Side-chain swaps in a minibinder against a C-type lysozyme inhibitor domain-containing protein

The target is a C-type lysozyme inhibitor domain-containing protein: MKRLSAPLAALLVALAAPAFADETSAPVAEQGATPFTVHYRCAGERTLTVRYPAYADAGREPIELSWRGQRYRLTLVKSGSGARYANRQLIWWSKGDDGFLTTRGGRMIARDCRARP

The starting minibinder is: GPGRRRFTAASVDPASGRYPLVLAEDGDRAAIYLVDERRRTFRRLARSSDARAARRRYRAILRRLRRHGITVRDMELPADIQRYLRID

Computed backbone of the complex, before any changes:
Amino acid sequence: MKRLSAPLAALLVALAAPAFADETSAPVAEQGATPFTVHYRCAGERTLTVRYPAYADAGREPIELSWRGQRYRLTLVKSGSGARYANRQLIWWSKGDDGFLTTRGGRMIARDCRARP
Amino acid sequence: GPGRRRFTAASVDPASGRYPLVLAEDGDRAAIYLVDERRRTFRRLARSSDARAARRRYRAILRRLRRHGITVRDMELPADIQRYLRID
Repeated sequence: MKRLSAPLAALLVALAAPAFADETSAPVAEQGATPFTVHYRCAGERTLTVRYPAYADAGREPIELSWRGQRYRLTLVKSGSGARYANRQLIWWSKGDDGFLTTRGGRMIARDCRARP
Repeated sequence: GPGRRRFTAASVDPASGRYPLVLAEDGDRAAIYLVDERRRTFRRLARSSDARAARRRYRAILRRLRRHGITVRDMELPADIQRYLRID
């Protein structure tokens, strides 16, 4: 099987070009080319913050999770329908804009977390 | 409150699944992304405050790709990339 190359990507962009005529072209810098932070609001009016690595580094670099004034580094663990990030103490369960934080044993620490705008 | 973002994805290289073309929606807002899974990069091709128009545009892109002989297959977008495809 031949690997698809950069010319295919350029072709796809060219074929979509008329679709850009009516919208402001956001800077075309790839989203997630740099680390970024998501602020979550969880049950009980608690906040939880996660700094995600750049997409190119996802799976290699840990996330940095801040909860109640403490920072934790968690690594991506293979998961079926969602994404899990874990260390020896904690698991951050993430799917779309939602998540929750548990201990390794499954005890809920932060529930019903939703990303804020 | 607002619901979750919704993702519709199609693989533009079905043998490898390496170039997901993605429609992301959040209420009436939407964006279209081209993902390179192997290099772990992506770019936003379009952003819209009219999700119905974005869906039509997404389907039109798929039709154009097929007319150019490019195989396109529906796929489920992995959860780990979803957080990177923001609409704002």

Nothing here was measured in an assay; all structures and effects on binding are a model's predictions.

True or false: the swap Tyr84Met would cost the starting binder some of its binding? True, and the predicted loss is large. Tyr84, in the binder's second helix, lies against target Phe36, Pro53, Ala54, Tyr55 and Ala58 and hydrogen-bonds to the Pro53 backbone. The variant cannot be placed reliably, so it is only an inference that flexible methionine cannot replace the broad ring. The starting design remains the parent sequence, on which the next step builds.

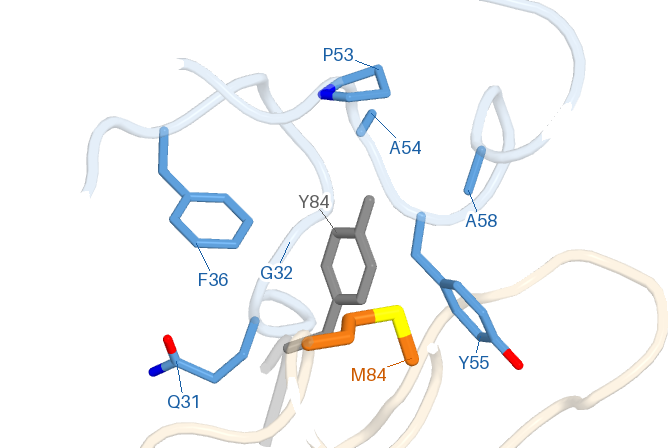
Tyr84Met laid onto the earlier pose, with the old side chain gray, the new one orange, and target residues including Phe36, Pro53 and Tyr55 blue. The close-ups each come from a single predicted structure, whose polar contacts are dashed; some don't hold up in repeat predictions, and the text doesn't count them.

How would binding shift if the binder took on Arg5Glu? It is predicted to weaken sharply. Arg5, in a binder loop, forms a salt bridge with target Asp97. The variant has no dependable pose, but setting one acid against another plausibly turns attraction into repulsion.

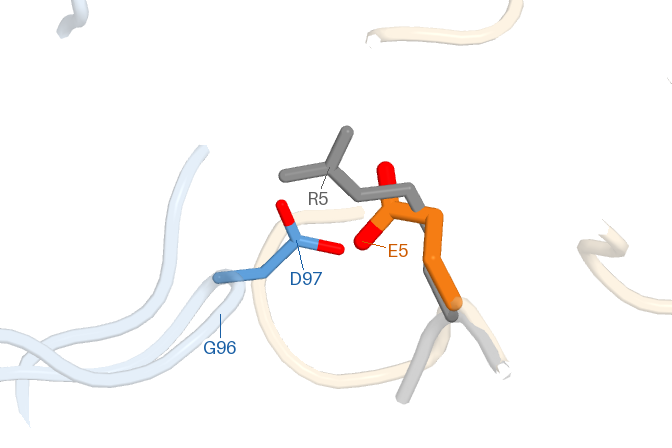
Arg5Glu laid onto the earlier pose, beside target Gly96 and Asp97.

How does Phe42Ile affect the thermodynamic favourability of binding? In the model, it goes up. Phe42, on the binder's fourth strand, touches target Gln31, Gly32 and Tyr55. Isoleucine gives up Gly32 but adds a backbone-to-backbone hydrogen bond with Gln31, while binder Arg44 pairs likewise with target Ala29. Beta-branched residues favour strands, which may encourage this pairing and outweigh losses elsewhere. The swap joins the parent sequence.

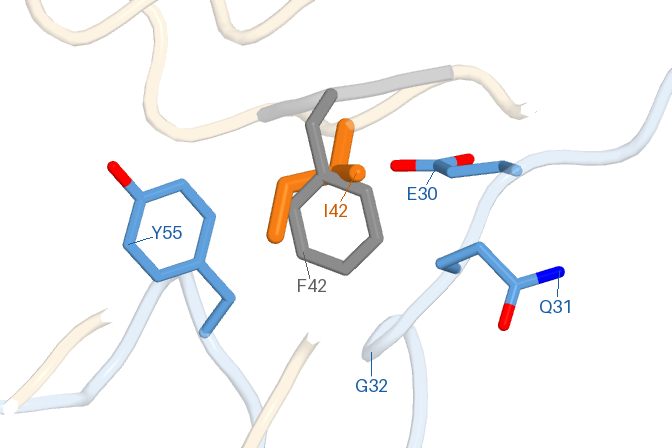
Phe42Ile with target Glu30, Gln31, Gly32 and Tyr55.

Claim: the Leu65Ile variant and the parent sequence bind about equally. True or false? True, by prediction. Leu65, in the binder's first helix, meets target Leu12 and Leu15; isoleucine reaches only Leu15, which apparently suffices. The parent sequence keeps leucine.

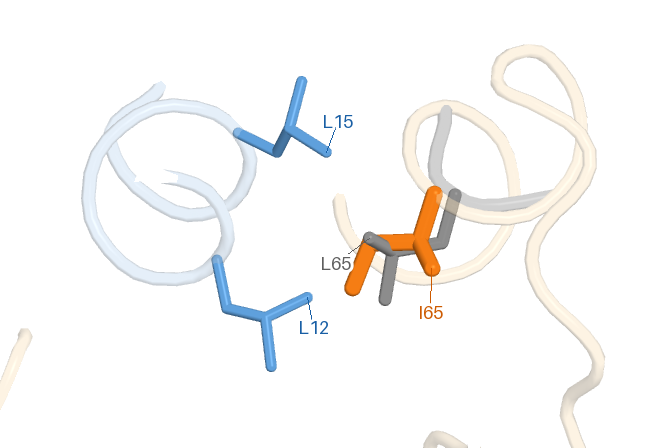
Leu65Ile with target Leu12 and Leu15.

How would you characterise the effect of Arg64Ala? Neutral: computed binding is essentially unaltered. In the binder's first helix, Arg64 touches target Leu15 and Pro18 and hydrogen-bonds to the Leu15 backbone. Alanine merely rests against Leu15, suggesting that the long side chain adds little. The swap is not kept.

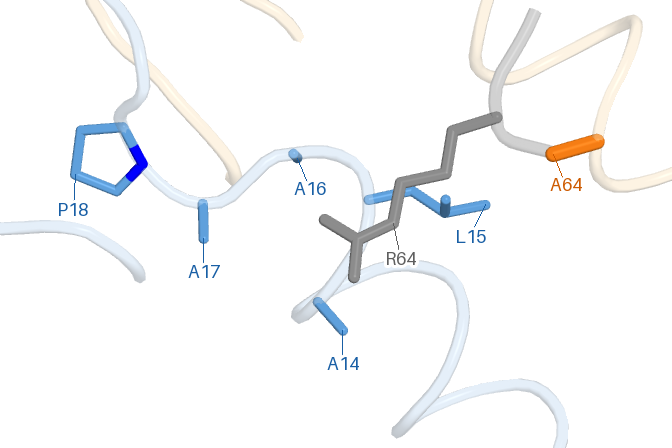
Arg64Ala with target Ala14 through Pro18.

True or false: Tyr19Phe would cost the binder some binding? False; predicted binding is retained. Either ring at this binder loop position lies against target Leu8, so the hydroxyl seems dispensable. The parent sequence stands.

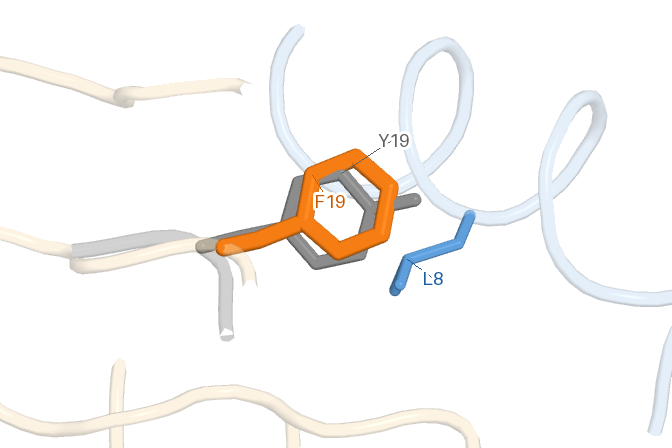
Tyr19Phe with target Leu8.

How would binding shift with Arg40Asn? It is expected to weaken. From the binder's fourth strand, Arg40 touches target Tyr55 and Ala56 and hydrogen-bonds to the Ala58 backbone, despite the like charge of target Arg60 nearby. Asparagine keeps the packing but bonds to the Tyr55 backbone instead. Shorter reach may matter in this background, though the contacts do not settle the cause. Arginine stays.

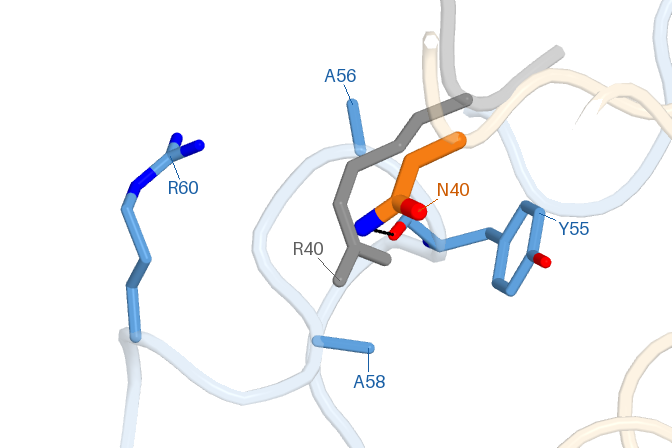
Arg40Asn with target Tyr55, Ala56, Ala58 and Arg60.

What does Asp80Leu do to the thermodynamic favourability of binding? It is predicted to raise it. Asp80, in the binder's second helix, only grazes target Leu76, Ala83 and Tyr85, whereas leucine settles against target Ala58 and Leu76. A carboxylate is costly to strip of water, so a hydrocarbon side chain probably suits this nonpolar patch better. The swap is carried forward.

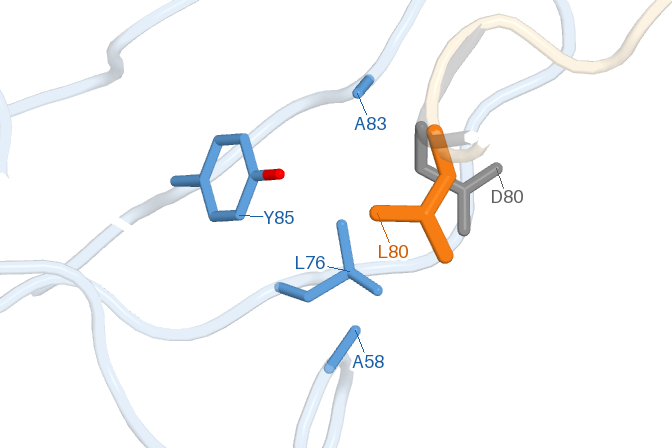
Asp80Leu with target Ala58, Leu76, Ala83 and Tyr85.

Claim: the Tyr84Phe variant binds about as well as the parent sequence. True or false? False; it is modelled to bind worse. Phenylalanine still meets target Phe36, Tyr55 and Ala58, but loses contact with Pro53 and Ala54, including the hydrogen bond to the Pro53 backbone. The hydroxyl appears to anchor the ring, and tyrosine stays.

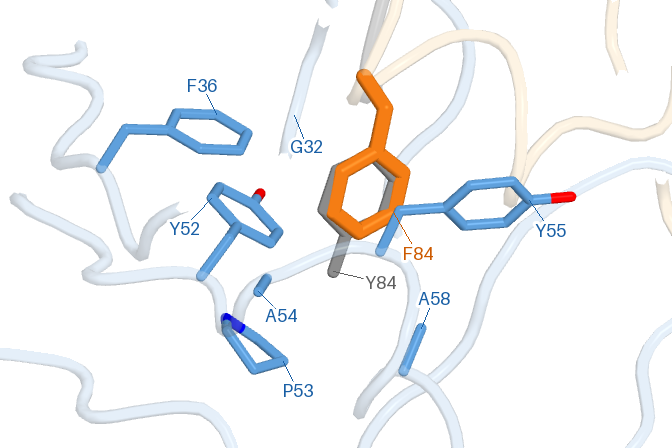
Tyr84Phe with target Phe36, Pro53, Ala54, Tyr55 and Ala58.

How would you characterise Ala79Lys? Neutral: predicted binding hardly moves. Ala79, in the binder's second helix, sits against target Gly82 and Lys95, while lysine only brushes target Ser81, Gly82 and Ala83. Binder Arg4 loses its salt bridge to target Asp98, perhaps offset by a hydrogen bond from binder Arg83 to target Tyr52. Alanine stays.

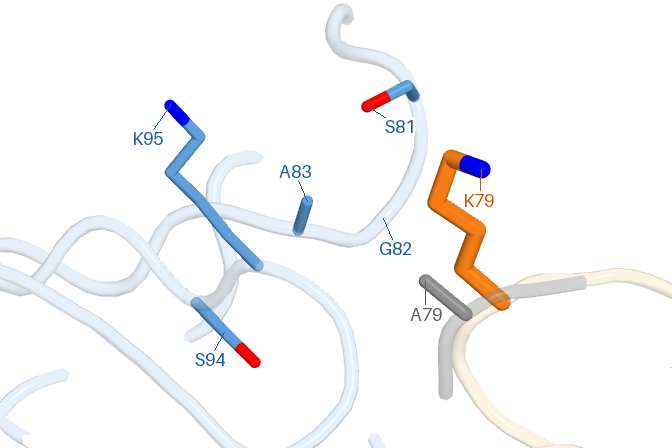
Ala79Lys with target Ser81, Gly82, Ala83 and Lys95.

True or false: Ala15Leu in the binder would sacrifice some binding? False; the model has binding holding level. Neither side chain at this loop position makes lasting contact with the target, so the added bulk presumably has nothing to grip. The parent sequence is unchanged.

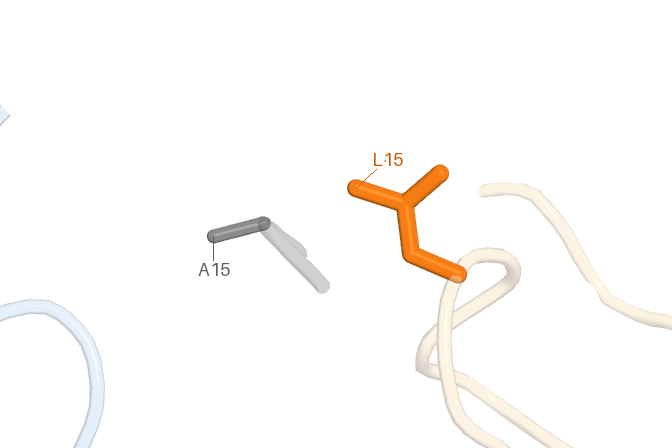
Binder Ala15Leu, with the old binder laid onto the new pose and no target residue near enough to draw.

How would binding shift if the binder took on Glu37Ala? It would weaken, the model predicts. Glutamate and alanine in this binder loop both merely skim target Tyr55, so the direct contacts do not explain the result. Binder Leu45 does part from target Val28, which may signal an indirect effect. The swap is dropped.

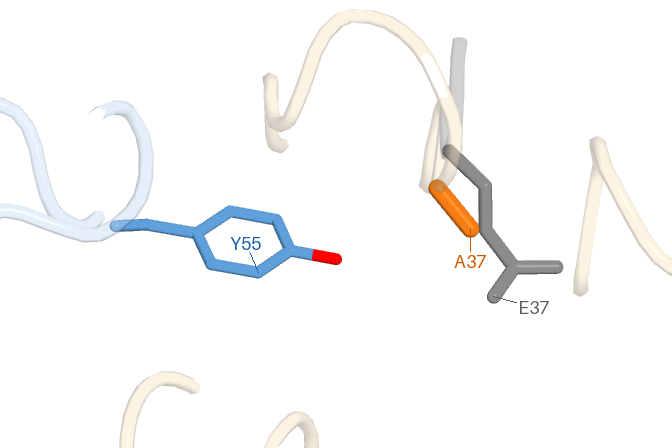
Glu37Ala with target Tyr55.

How is the thermodynamic favourability of binding affected by Arg83His? Its computed favourability rises. In the parent sequence, Arg83 of the second helix touches target Phe36 and Tyr52 and hydrogen-bonds to the Gly96 backbone. Histidine keeps Tyr52 and bonds to target Ser94, while binder Tyr84 gains a backbone hydrogen bond with target Gln31. The compact ring may let the helix seat better. This swap enters the parent sequence.

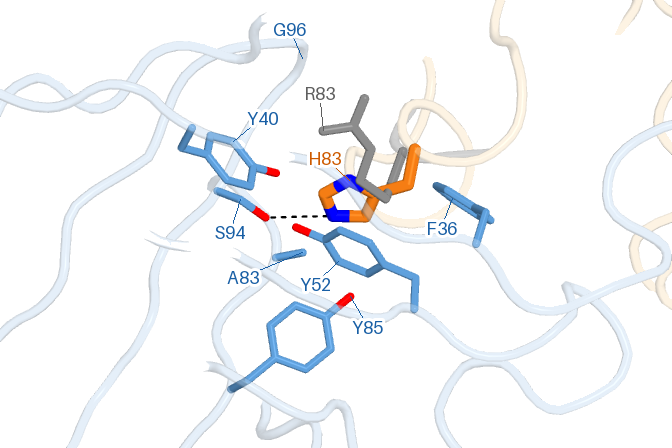
Arg83His with target Phe36, Tyr52, Ser94 and Gly96.

Claim: the Leu65Tyr variant and the parent sequence bind about equally. True or false? True, as modelled. Tyrosine preserves leucine's contacts with target Leu12 and Leu15 and adds a hydrogen bond to the Leu12 backbone. Taken with the isoleucine step, this suggests that various bulky side chains serve here. Leucine remains.

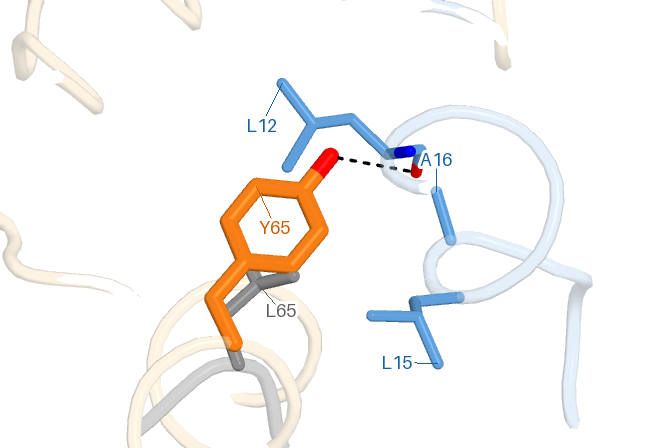
Leu65Tyr with target Leu12, Leu15 and Ala16.

How would you characterise Arg40Asn in the present parent sequence? Neutral: predicted binding is about the same. Asparagine still touches target Tyr55 and Ala56, giving up arginine's hydrogen bonds to the Ala56 and Ala58 backbones but also its closeness to the like charge of target Arg60. These changes may cancel. The earlier predicted loss suggests that the balance depends on the surrounding sequence. Arginine is retained.

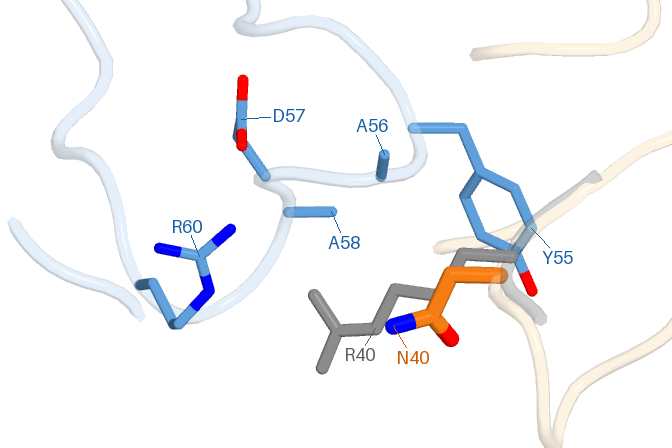
Arg40Asn with target Tyr55 through Ala58 and Arg60.

True or false: Leu45Met would cost the binder some binding? False; binding is expected to hold. Leucine on the binder's fourth strand touches target Val28, and methionine touches target Val13 instead, seemingly an even trade of nonpolar partners. The swap is not adopted.

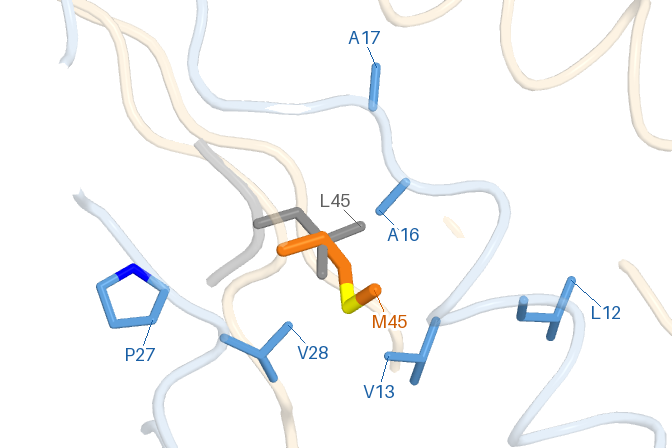
Leu45Met with target residues including Val13 and Val28.

How would binding shift with Phe7Ala? It is predicted to weaken. Phe7, on the binder's first strand, scarcely reaches target Gly96, and alanine makes no stable contact. Yet binder Arg4 loses its salt bridge to target Asp98, and binder Arg5 its backbone hydrogen bond with target Asp97. The ring may brace the loop carrying these arginines. Phenylalanine stays.

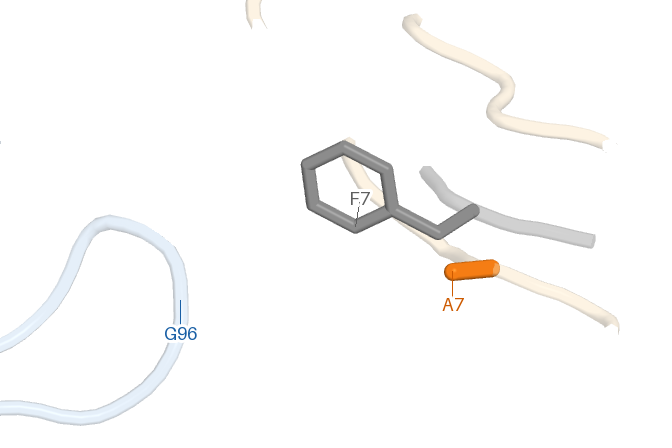
Phe7Ala with target Gly96.

How does Arg43Thr affect the thermodynamic favourability of binding? It is practically unaffected in the model. Arg43, on the binder's fourth strand, lies against target Val13 and Val28, whereas threonine only grazes target Val28 and Ala29. That packing seems to contribute little. The parent sequence stands.

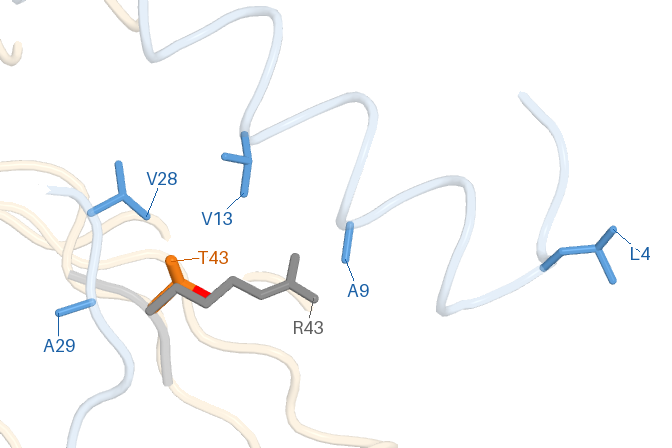
Arg43Thr with target Val13, Val28 and Ala29.

Claim: the Tyr84Leu variant matches the parent sequence in binding. True or false? False; it is predicted to bind far worse. Leucine retains only target Phe36 and Tyr55, losing Pro53, Ala54 and Ala58 along with the hydrogen bonds to Pro53 and Gln31. Alongside the methionine and phenylalanine steps, this implies that both ring and hydroxyl matter. Tyrosine is kept.

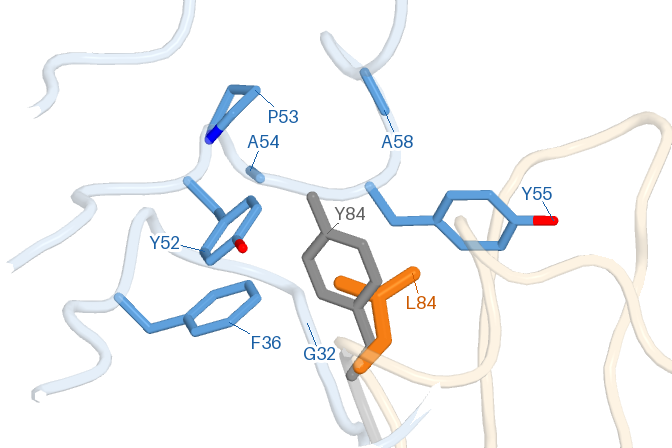
Tyr84Leu with target Phe36, Pro53, Ala54, Tyr55 and Ala58.

The best design overall, predicted to bind far better than the start, carries Phe42Ile/Asp80Leu/Arg83His: GPGRRRFTAASVDPASGRYPLVLAEDGDRAAIYLVDERRRTIRRLARSSDARAARRRYRAILRRLRRHGITVRDMELPALIQHYLRID

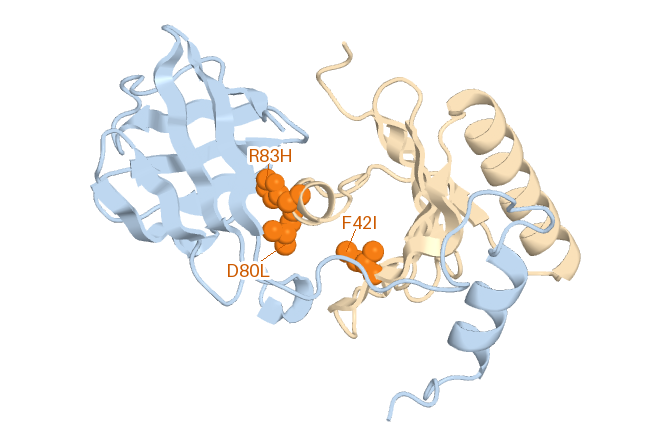
The final complex, with the target pale blue, the binder pale orange and side chains that differ from the start as orange spheres.

The predictions favour a binder whose second helix carries tyrosine at 84, spanning target Phe36 and Tyr55 and bonding to the Pro53 backbone. Beside it they favour nonpolar leucine at 80, against target Ala58 and Leu76, and compact, hydrogen-bonding histidine at 83, near target Tyr52 and Ser94. They also favour beta-branched isoleucine at binder position 42, where the strand pairs with target Gln31, and positively charged arginine at 5, facing target Asp97.

Binder positions 19, 43, 45, 64 and 65, which meet nonpolar target residues, tolerate the swaps tried, as do 15 and 79, while arginine is the safer choice at 40. The predictions argue against an acid at binder position 5, against losing the ring or hydroxyl at 84, and against trimming binder Phe7 or Glu37 to alanine simply because they make so little contact with the target.